User: The target is the ABM domain-containing protein from Malaciobacter, possibly a single domain of it.
Target sequence: MKTTVFIFATLHPKKDSFEKVSEIIKSIIDNTRKEVGCIEFNLYEDFEKKKLYLYEQWRDELSITKHFTYDYTLKAIANLKDYQEKETDVIKMKKIK
Starting binder, a 63-residue minibinder: MTLFQFIREHFRENLPELIEELGRDRVAAAGRQLQRQPEDPEMRRVVAEFARFLRAEGVLPPQ

Co-folded model of the target and the binder:
């Protein structure tokens, strides 16, 4: 049986790049949500701390790997490089109860 | 972990199953498209490893 997987990702925009990082992620949300393995893909903001977060749920590990094979995903990752002060952090989680 | 470490580990762990599910042509197209995207050295390493796996599996032609 496949086990659903949760992702919590933290994006780190440069001081003047908060809106640009947000725009890049927004540009892939509709396509990502159409992926058959994507259950949830939501972007959150903390304006005070200038942080952006993704909370994601995927049907299985393979669904996540397939997400990284799509051109819109890879373009977004490449575009983010110049606007982040450090690399995106990823926590992979499984539901306990 | 960083996003690039995460991607690299996922491709390494799931490549045979990815080929089985998507088919060789779809995986090959993804591999070819990756070459033009990242300037980041870590992402280039992921792309190179992916291409190497695809050649070993006969998905991409030999160098």
């Amino acid at each position: 049986m496949k086990t659903t997987v949760f992702i919590f990702a933290t994006l780190h925009p440069k001081k003047d790049s908060f809106e640009k990082v947000s725009e890049i992620i927004k540009s892939i949300i509709d396509n990502t949500r159409k992926e058959v393995g994507c259950i949830e893909f939501n972007l959150y903001e903390d304006f005070e701390k200038k942080k952006l977060y993704l909370y994601e749920q995927w049907r299985d590990e393979l669904s996540i790997t397939k997400h990284f094979t799509y051109d819109y995903t890879l373009k977004a990752i490449a575009n983010l490089k110049d606007y982040q002060e450090k690399e995106t952090d990823v926590i992979k989680m499984k539901k306990i109860k | 972990m960083t996003l690039f470490q995460f991607i690299r580990e996922h491709f390494r762990e799931n490549l045979p199953e990815l080929i089985e599910e998507l088919g060789r042509d779809r995986v090959a197209a993804a591999g070819r498209q990756l070459q033009r995207q990242p300037e980041d050295p870590e992402m280039r390493r992921v792309v190179a490893e992916f291409a190497r796996f695809l050649r070993a599996e006969g998905v991409l032609p030999p160098q």
No measured affinities stand behind what follows; the structures and the binding outcomes alike are computed predictions. Please excuse the basic question, but what does E17H + L18A, on the binder's first helix, do to affinity for the target?

Model: It is predicted to reduce it, so the starting design remains the parent. The binder's Leu18 packs against Leu62, Thr65, Lys66 and Thr69 on a target helix, and its neighbour Glu17 rests on Leu62. The model settles on no clear placement for either new side chain. Alanine is much smaller than leucine, so lost packing is a plausible reason, but the pair doesn't show which substitution matters more.

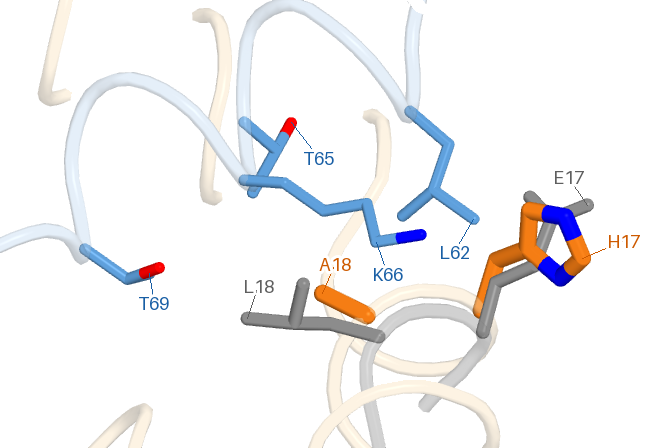
E17H + L18A, with the old side chains in gray, the new ones in orange and the target's Leu62, Thr65, Lys66 and Thr69 in blue. These views use one predicted model apiece and draw its polar contacts as dashes; some don't hold up in repeat predictions, and the text doesn't count them.

User: Kindly let me know what you would expect F4Q, near the start of the same helix, to do to the strength of binding, if anything.

Model: Probably weaken it, on the predictions, and the parent is unchanged. Phe4 of the binder packs on the target's Ile77, in a helix, and Glu87, in a loop. Gln4 has no reliably modelled position. A likely reason is that polar glutamine is a poorer partner than phenylalanine for greasy Ile77.

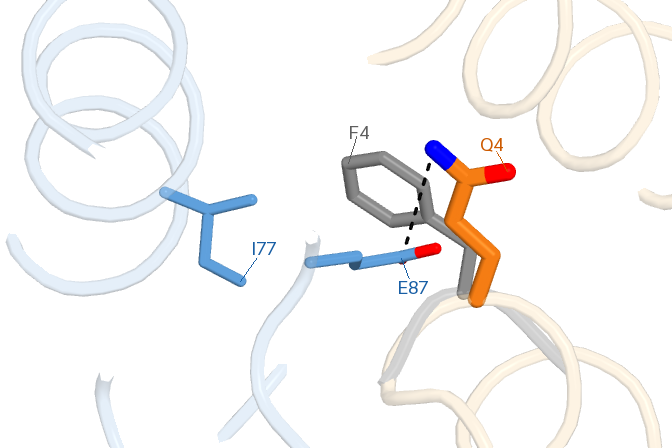
F4Q beside the target's Ile77 and Glu87.

User: Now L22R, at the far end of helix 1. Does binding rise?

Model: Yes, it is predicted to rise, and L22R is carried forward into a new parent. The old Leu22 packs only on the target's Lys66. Arg22 keeps that packing, adds Tyr70 in the adjoining loop, and hydrogen-bonds to Thr69. Arginine's length and polarity probably help it reach both, even with a positively charged lysine nearby. Elsewhere, the binder's Thr2 loses a hydrogen bond to Glu87, so the gain comes despite a small cost.

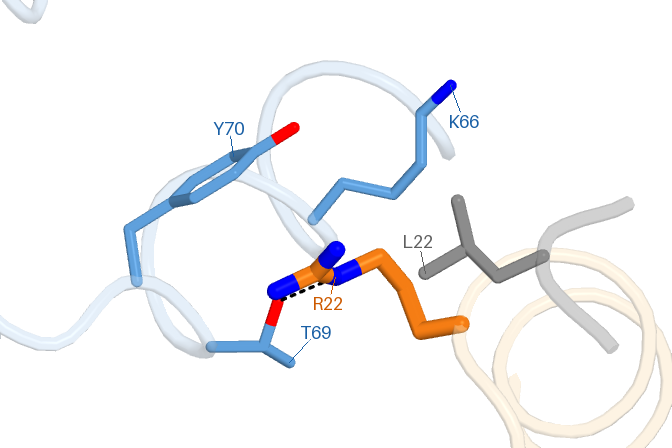
L22R beside the target's Lys66, Thr69 and Tyr70.

User: With Arg22 in place, does F11Y + L18E make the binder–target association less stable?

Model: Yes, much less stable, according to the predictions; the parent stays as it was. In the parent, Phe11 packs on the target's Thr65 and Phe68, while Leu18 covers Leu62, Thr65, Lys66 and Thr69. Neither replacement is placed with confidence. Glu18 puts a charge where a greasy side chain had packed, which may hurt even with Lys66 close by. The share due to Tyr11 can't be separated.

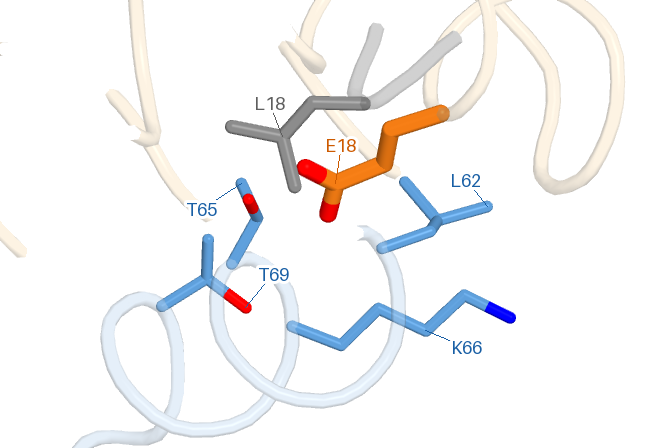
L18E, from the F11Y + L18E variant, beside the target's Leu62, Thr65, Lys66 and Thr69.

User: Does the F4A + L34E variant bind the target more tightly than the parent does? Leu34 is on the binder's second helix.

Model: No, far less tightly, as predicted, and neither substitution is kept. Phe4 packs on the target's Ile77, and its backbone hydrogen-bonds to Glu87. Leu34 packs on the target's Leu74. The model gives no dependable position for Ala4 or Glu34. One substitution removes bulk and the other adds charge, so both probably cost greasy packing, but their effects can't be told apart.

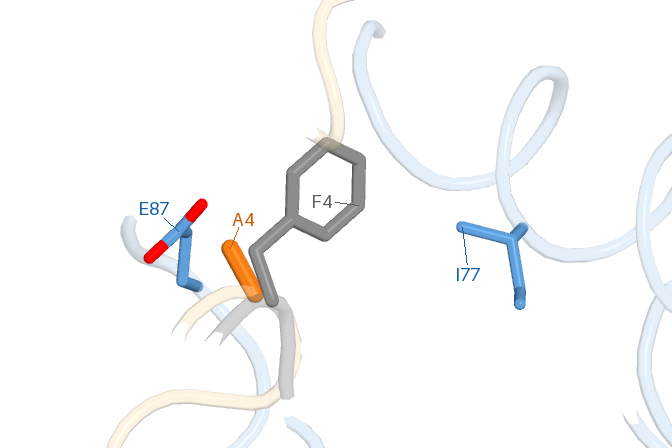
F4A, from the F4A + L34E variant, beside the target's Ile77 and Glu87.

User: What does E13D, midway along helix 1, do to affinity?

Model: It is predicted to raise it, and Asp13 joins Arg22 in the new parent. The contacts don't explain why. Neither Glu13 nor Asp13 holds a steady contact with the target, and the one change elsewhere is a loss: the binder's Phe11 no longer packs on Phe68. The substitution keeps the negative charge and shortens the side chain, but how that helps remains open.

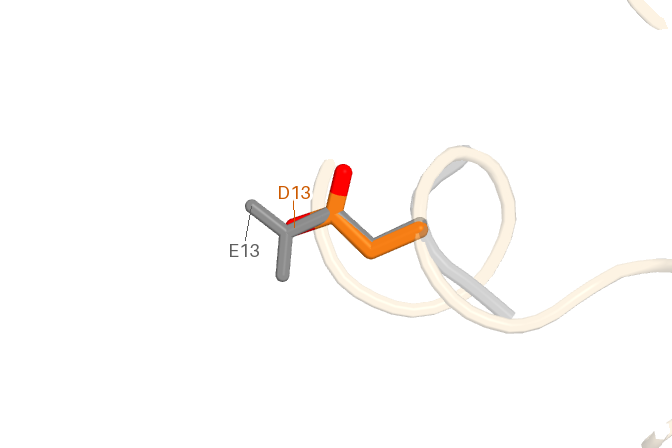
E13D, with no target residue close enough to be drawn.

User: Back to position 22. What would you expect R22Y to do to the strength of binding?

Model: Weaken it greatly, on the predictions, so Arg22 stays. Arg22 packs on the target's Lys66 and Tyr70 and hydrogen-bonds to Thr69; Tyr22 has no settled pose. Tyrosine is polar at its tip but lacks arginine's charge and flexible length, so it may not be able to replace that combination of contacts.

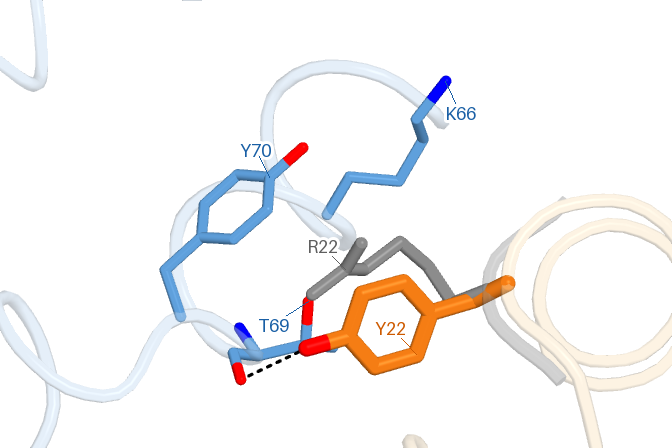
R22Y beside the target's Lys66, Thr69 and Tyr70.

User: And R22F + M43N, the second of these on helix 3? Does binding rise?

Model: No, it is predicted to fall a long way, and the parent is retained. Arg22 has the contacts just described, whereas Met43 only grazes the target's Glu87. Neither new side chain is modelled with confidence. Phenylalanine can't form arginine's side-chain hydrogen bond to Thr69, which may contribute, but this pair alone can't assign the loss to position 22.

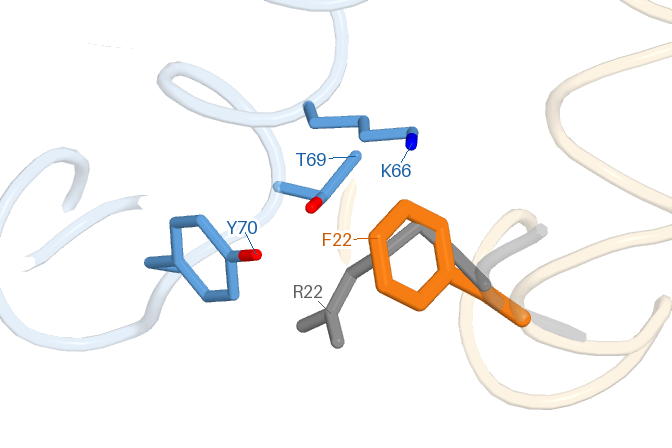
R22F, from the R22F + M43N variant, beside the target's Lys66, Thr69 and Tyr70.

User: Does F6H, on helix 1, make the association less stable?

Model: Yes, less stable by prediction, so Phe6 stays in the parent. Phe6 packs on the target's Ile7, Ile64, Phe68, Val90 and Lys92, reaching both strands and a helix. His6 keeps only Phe68 and Val90. The binder's His10 gains a hydrogen bond to the backbone of Glu61, yet the prediction still worsens. Histidine is more polar than phenylalanine, so weaker greasy packing is the likely reason.

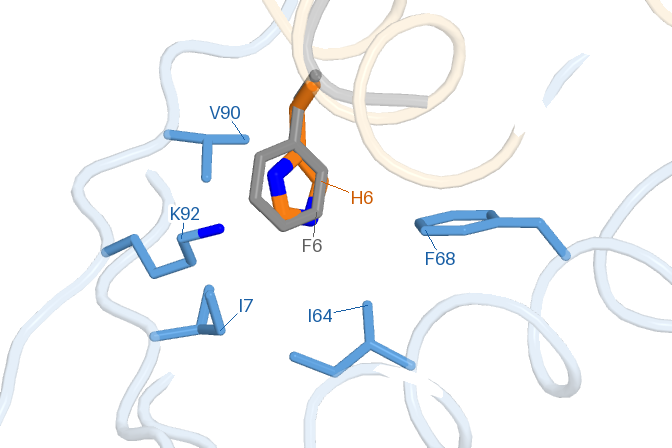
F6H beside the target's Ile7, Ile64, Phe68, Val90 and Lys92.

User: Suppose F6H comes together with H10L, one turn further along the helix. Does that variant bind more tightly than the parent?

Model: Yes, more tightly, as predicted, and both substitutions are carried forward. His6 again packs only on Phe68 and Val90. His10 had hydrogen-bonded to the target's Glu61 and Lys92 and packed on Ile64, Thr65 and Lys92; Leu10 instead packs on Glu61, Ile64, Thr65 and Phe68. Since F6H alone is predicted to hurt, H10L evidently more than makes up for it in this pairing, probably through greasy contact with Ile64 and Phe68. H10L without F6H is untested.

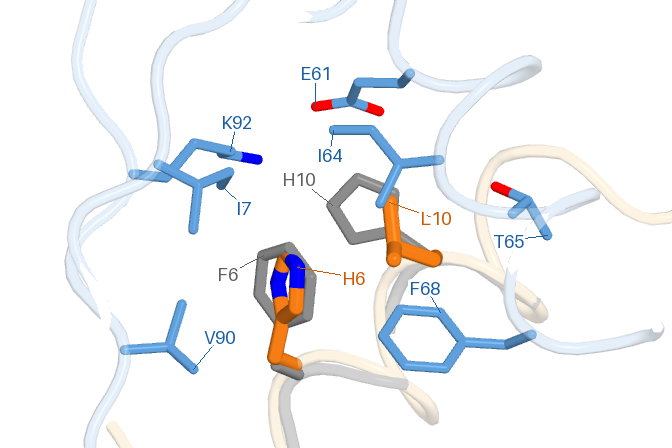
F6H + H10L beside the target's Ile7, Glu61, Ile64, Thr65, Phe68, Val90 and Lys92.

User: On that new parent, what does D40T, in a binder loop, do to affinity?

Model: It is predicted to leave it alone, and Asp40 stays. Neither Asp40 nor Thr40 holds a steady contact with the target, so exchanging a charged side chain for a small polar one has little to disturb.

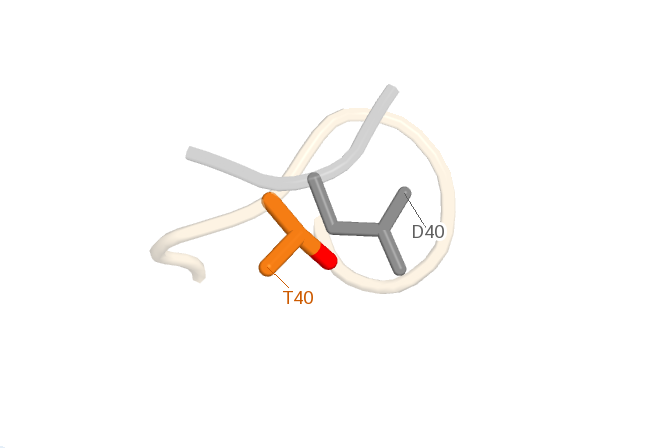
D40T, with no target residue close enough to be drawn.

User: What would you expect from Q37A, also in a loop?

Model: Probably nothing, on the predictions; the parent is unchanged. Gln37 makes no steady contact with the target, and neither does Ala37. Trimming the side chain therefore removes no modelled contact.

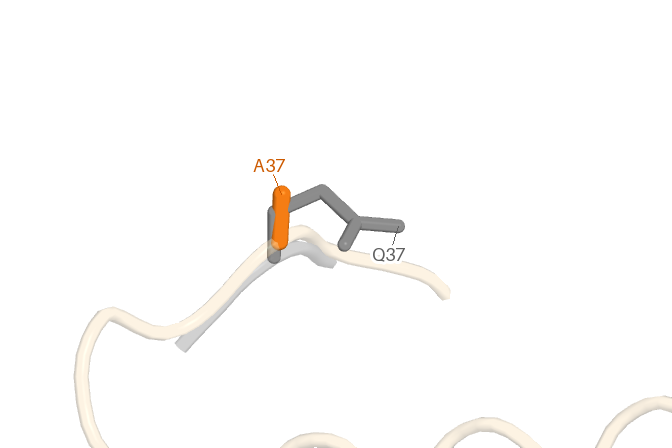
Q37A, with no target residue close enough to be drawn.

User: Does binding rise after R26T, on helix 2?

Model: No, it is predicted to stay flat, and Arg26 is kept. Arg26 makes only marginal contact with the target's Thr69, and so does Thr26. Losing a long, charged side chain probably matters little where it contributes so little.

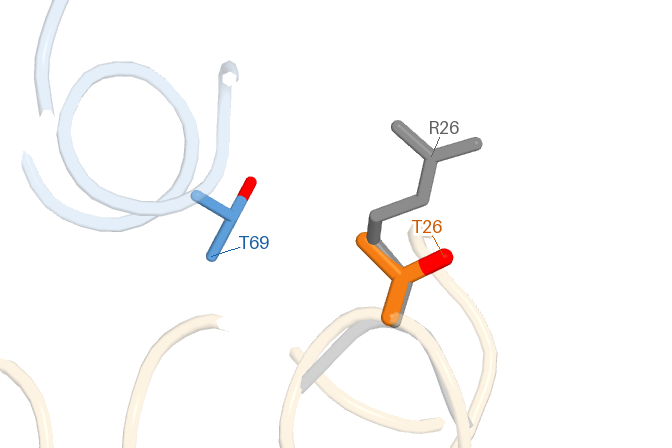
R26T beside the target's Thr69.

User: Does A29D + E39S, on helix 2 and the loop after it, make the association less stable?

Model: No, its predicted stability is about the same, and the parent stands. Ala29 and Glu39 have no steady target contacts. Asp29 comes near the target's Asp71, a pairing of like charges that should be mildly unfavorable, while the binder's Thr2 gains a hydrogen bond to Glu87. These may offset each other, but the pair doesn't settle it.

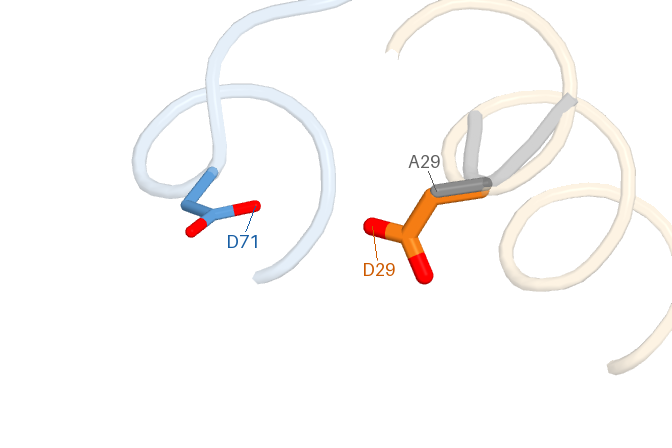
A29D, from the A29D + E39S variant, beside the target's Asp71.

User: Does the E21Q variant, on helix 1, bind more tightly than the parent?

Model: No, just as tightly, as predicted, so Glu21 stays. Glu21 packs on the target's Leu62 and forms a salt bridge with Lys66. Gln21 trades these for packing on Lys66 and a hydrogen bond to it. A polar link to the lysine survives without the charge, which may be why little changes.

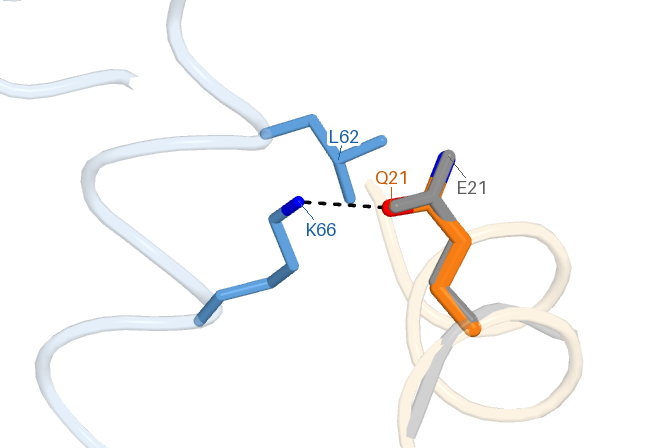
E21Q beside the target's Leu62 and Lys66.

User: What does L10E + R22L do to affinity?

Model: It is predicted to reduce it severely, and the parent keeps Leu10 and Arg22. Glu10 gains a salt bridge with the target's Lys92 and a hydrogen bond to Thr65, but loses packing on Phe68 and brings its negative charge close to Glu61. Leu22 still packs on Lys66 and now on Thr69, without arginine's hydrogen bond there or its packing on Tyr70. Charge repulsion at position 10 is a plausible contributor; the two shares can't be divided.

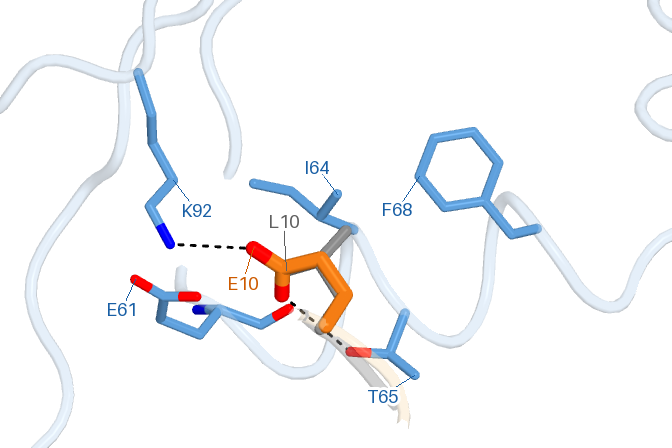
L10E, from the L10E + R22L variant, beside the target's Glu61, Ile64, Thr65, Phe68 and Lys92.

User: And R22F by itself, on this parent: what would you expect?

Model: Much weaker binding, on the predictions, so Arg22 stays. Phe22 does pack on the target's Lys66 and Tyr70, as Arg22 does, but the hydrogen bond to Thr69 is gone. That loss is a likely part of the reason, though it may not account for so large a drop. New contacts elsewhere, including Leu34 on Ile77, don't rescue it. Here the penalty belongs to R22F alone.

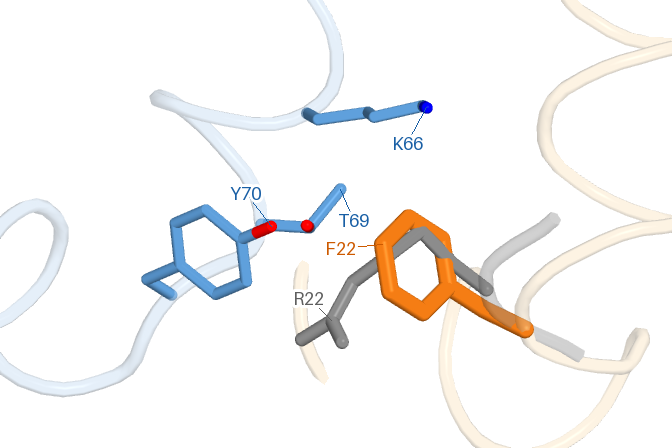
R22F beside the target's Lys66, Thr69 and Tyr70.

User: Which design is best overall, then?

Model: The parent from that last comparison, carrying F6H + H10L + E13D + L22R. It is predicted to bind far better than the starting design.
Final binder: MTLFQHIRELFRDNLPELIEERGRDRVAAAGRQLQRQPEDPEMRRVVAEFARFLRAEGVLPPQ

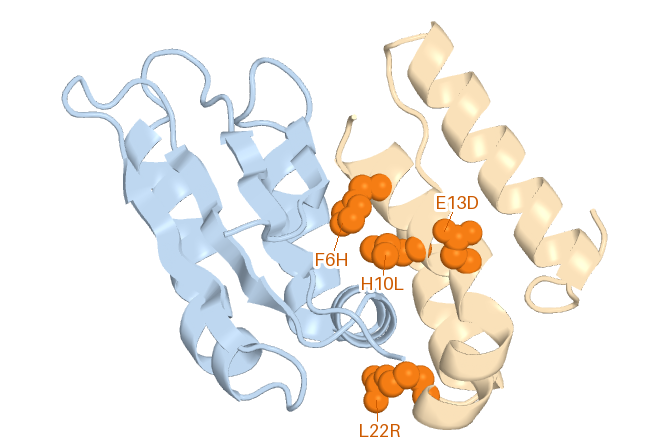
The whole final complex, with the target in pale blue, the binder in pale orange and the side chains that differ from the start as orange spheres.

User: So what does this target want from a binder?

Model: The predictions favor a binder helix laid along the target's Glu61–Thr69 helix, with its start near Glu87–Val90. Position 22 gives the clearest lesson: arginine, which packs on Lys66 and Tyr70 and hydrogen-bonds to Thr69. Leucine is predicted to be weaker, and the aromatic replacements much weaker.

Position 10 favors greasy leucine against Ile64 and Phe68, at least alongside His6. Glutamate there is best avoided, with Glu61 so near, although it was tried only together with R22L. At position 6, histidine looks acceptable with Leu10 but harmful with His10; Phe6 with Leu10 is untested.

Position 4 favors phenylalanine near Ile77, and glutamine there is predicted to cost binding. Leu18, Phe11 and Leu34 are also worth keeping as greasy contacts, more cautiously, because their replacements were tried only in pairs. Position 13 favors aspartate over glutamate for reasons the contacts don't reveal.

Position 21 accepts glutamate or glutamine near Lys66. Positions 26, 37 and 40 tolerate the changes tried, as do 29 and 39 together, so they offer freedom more than affinity. Above all, avoid giving up greasy packing along helix 1, or Arg22's polar contact, for a side chain that can't replace it.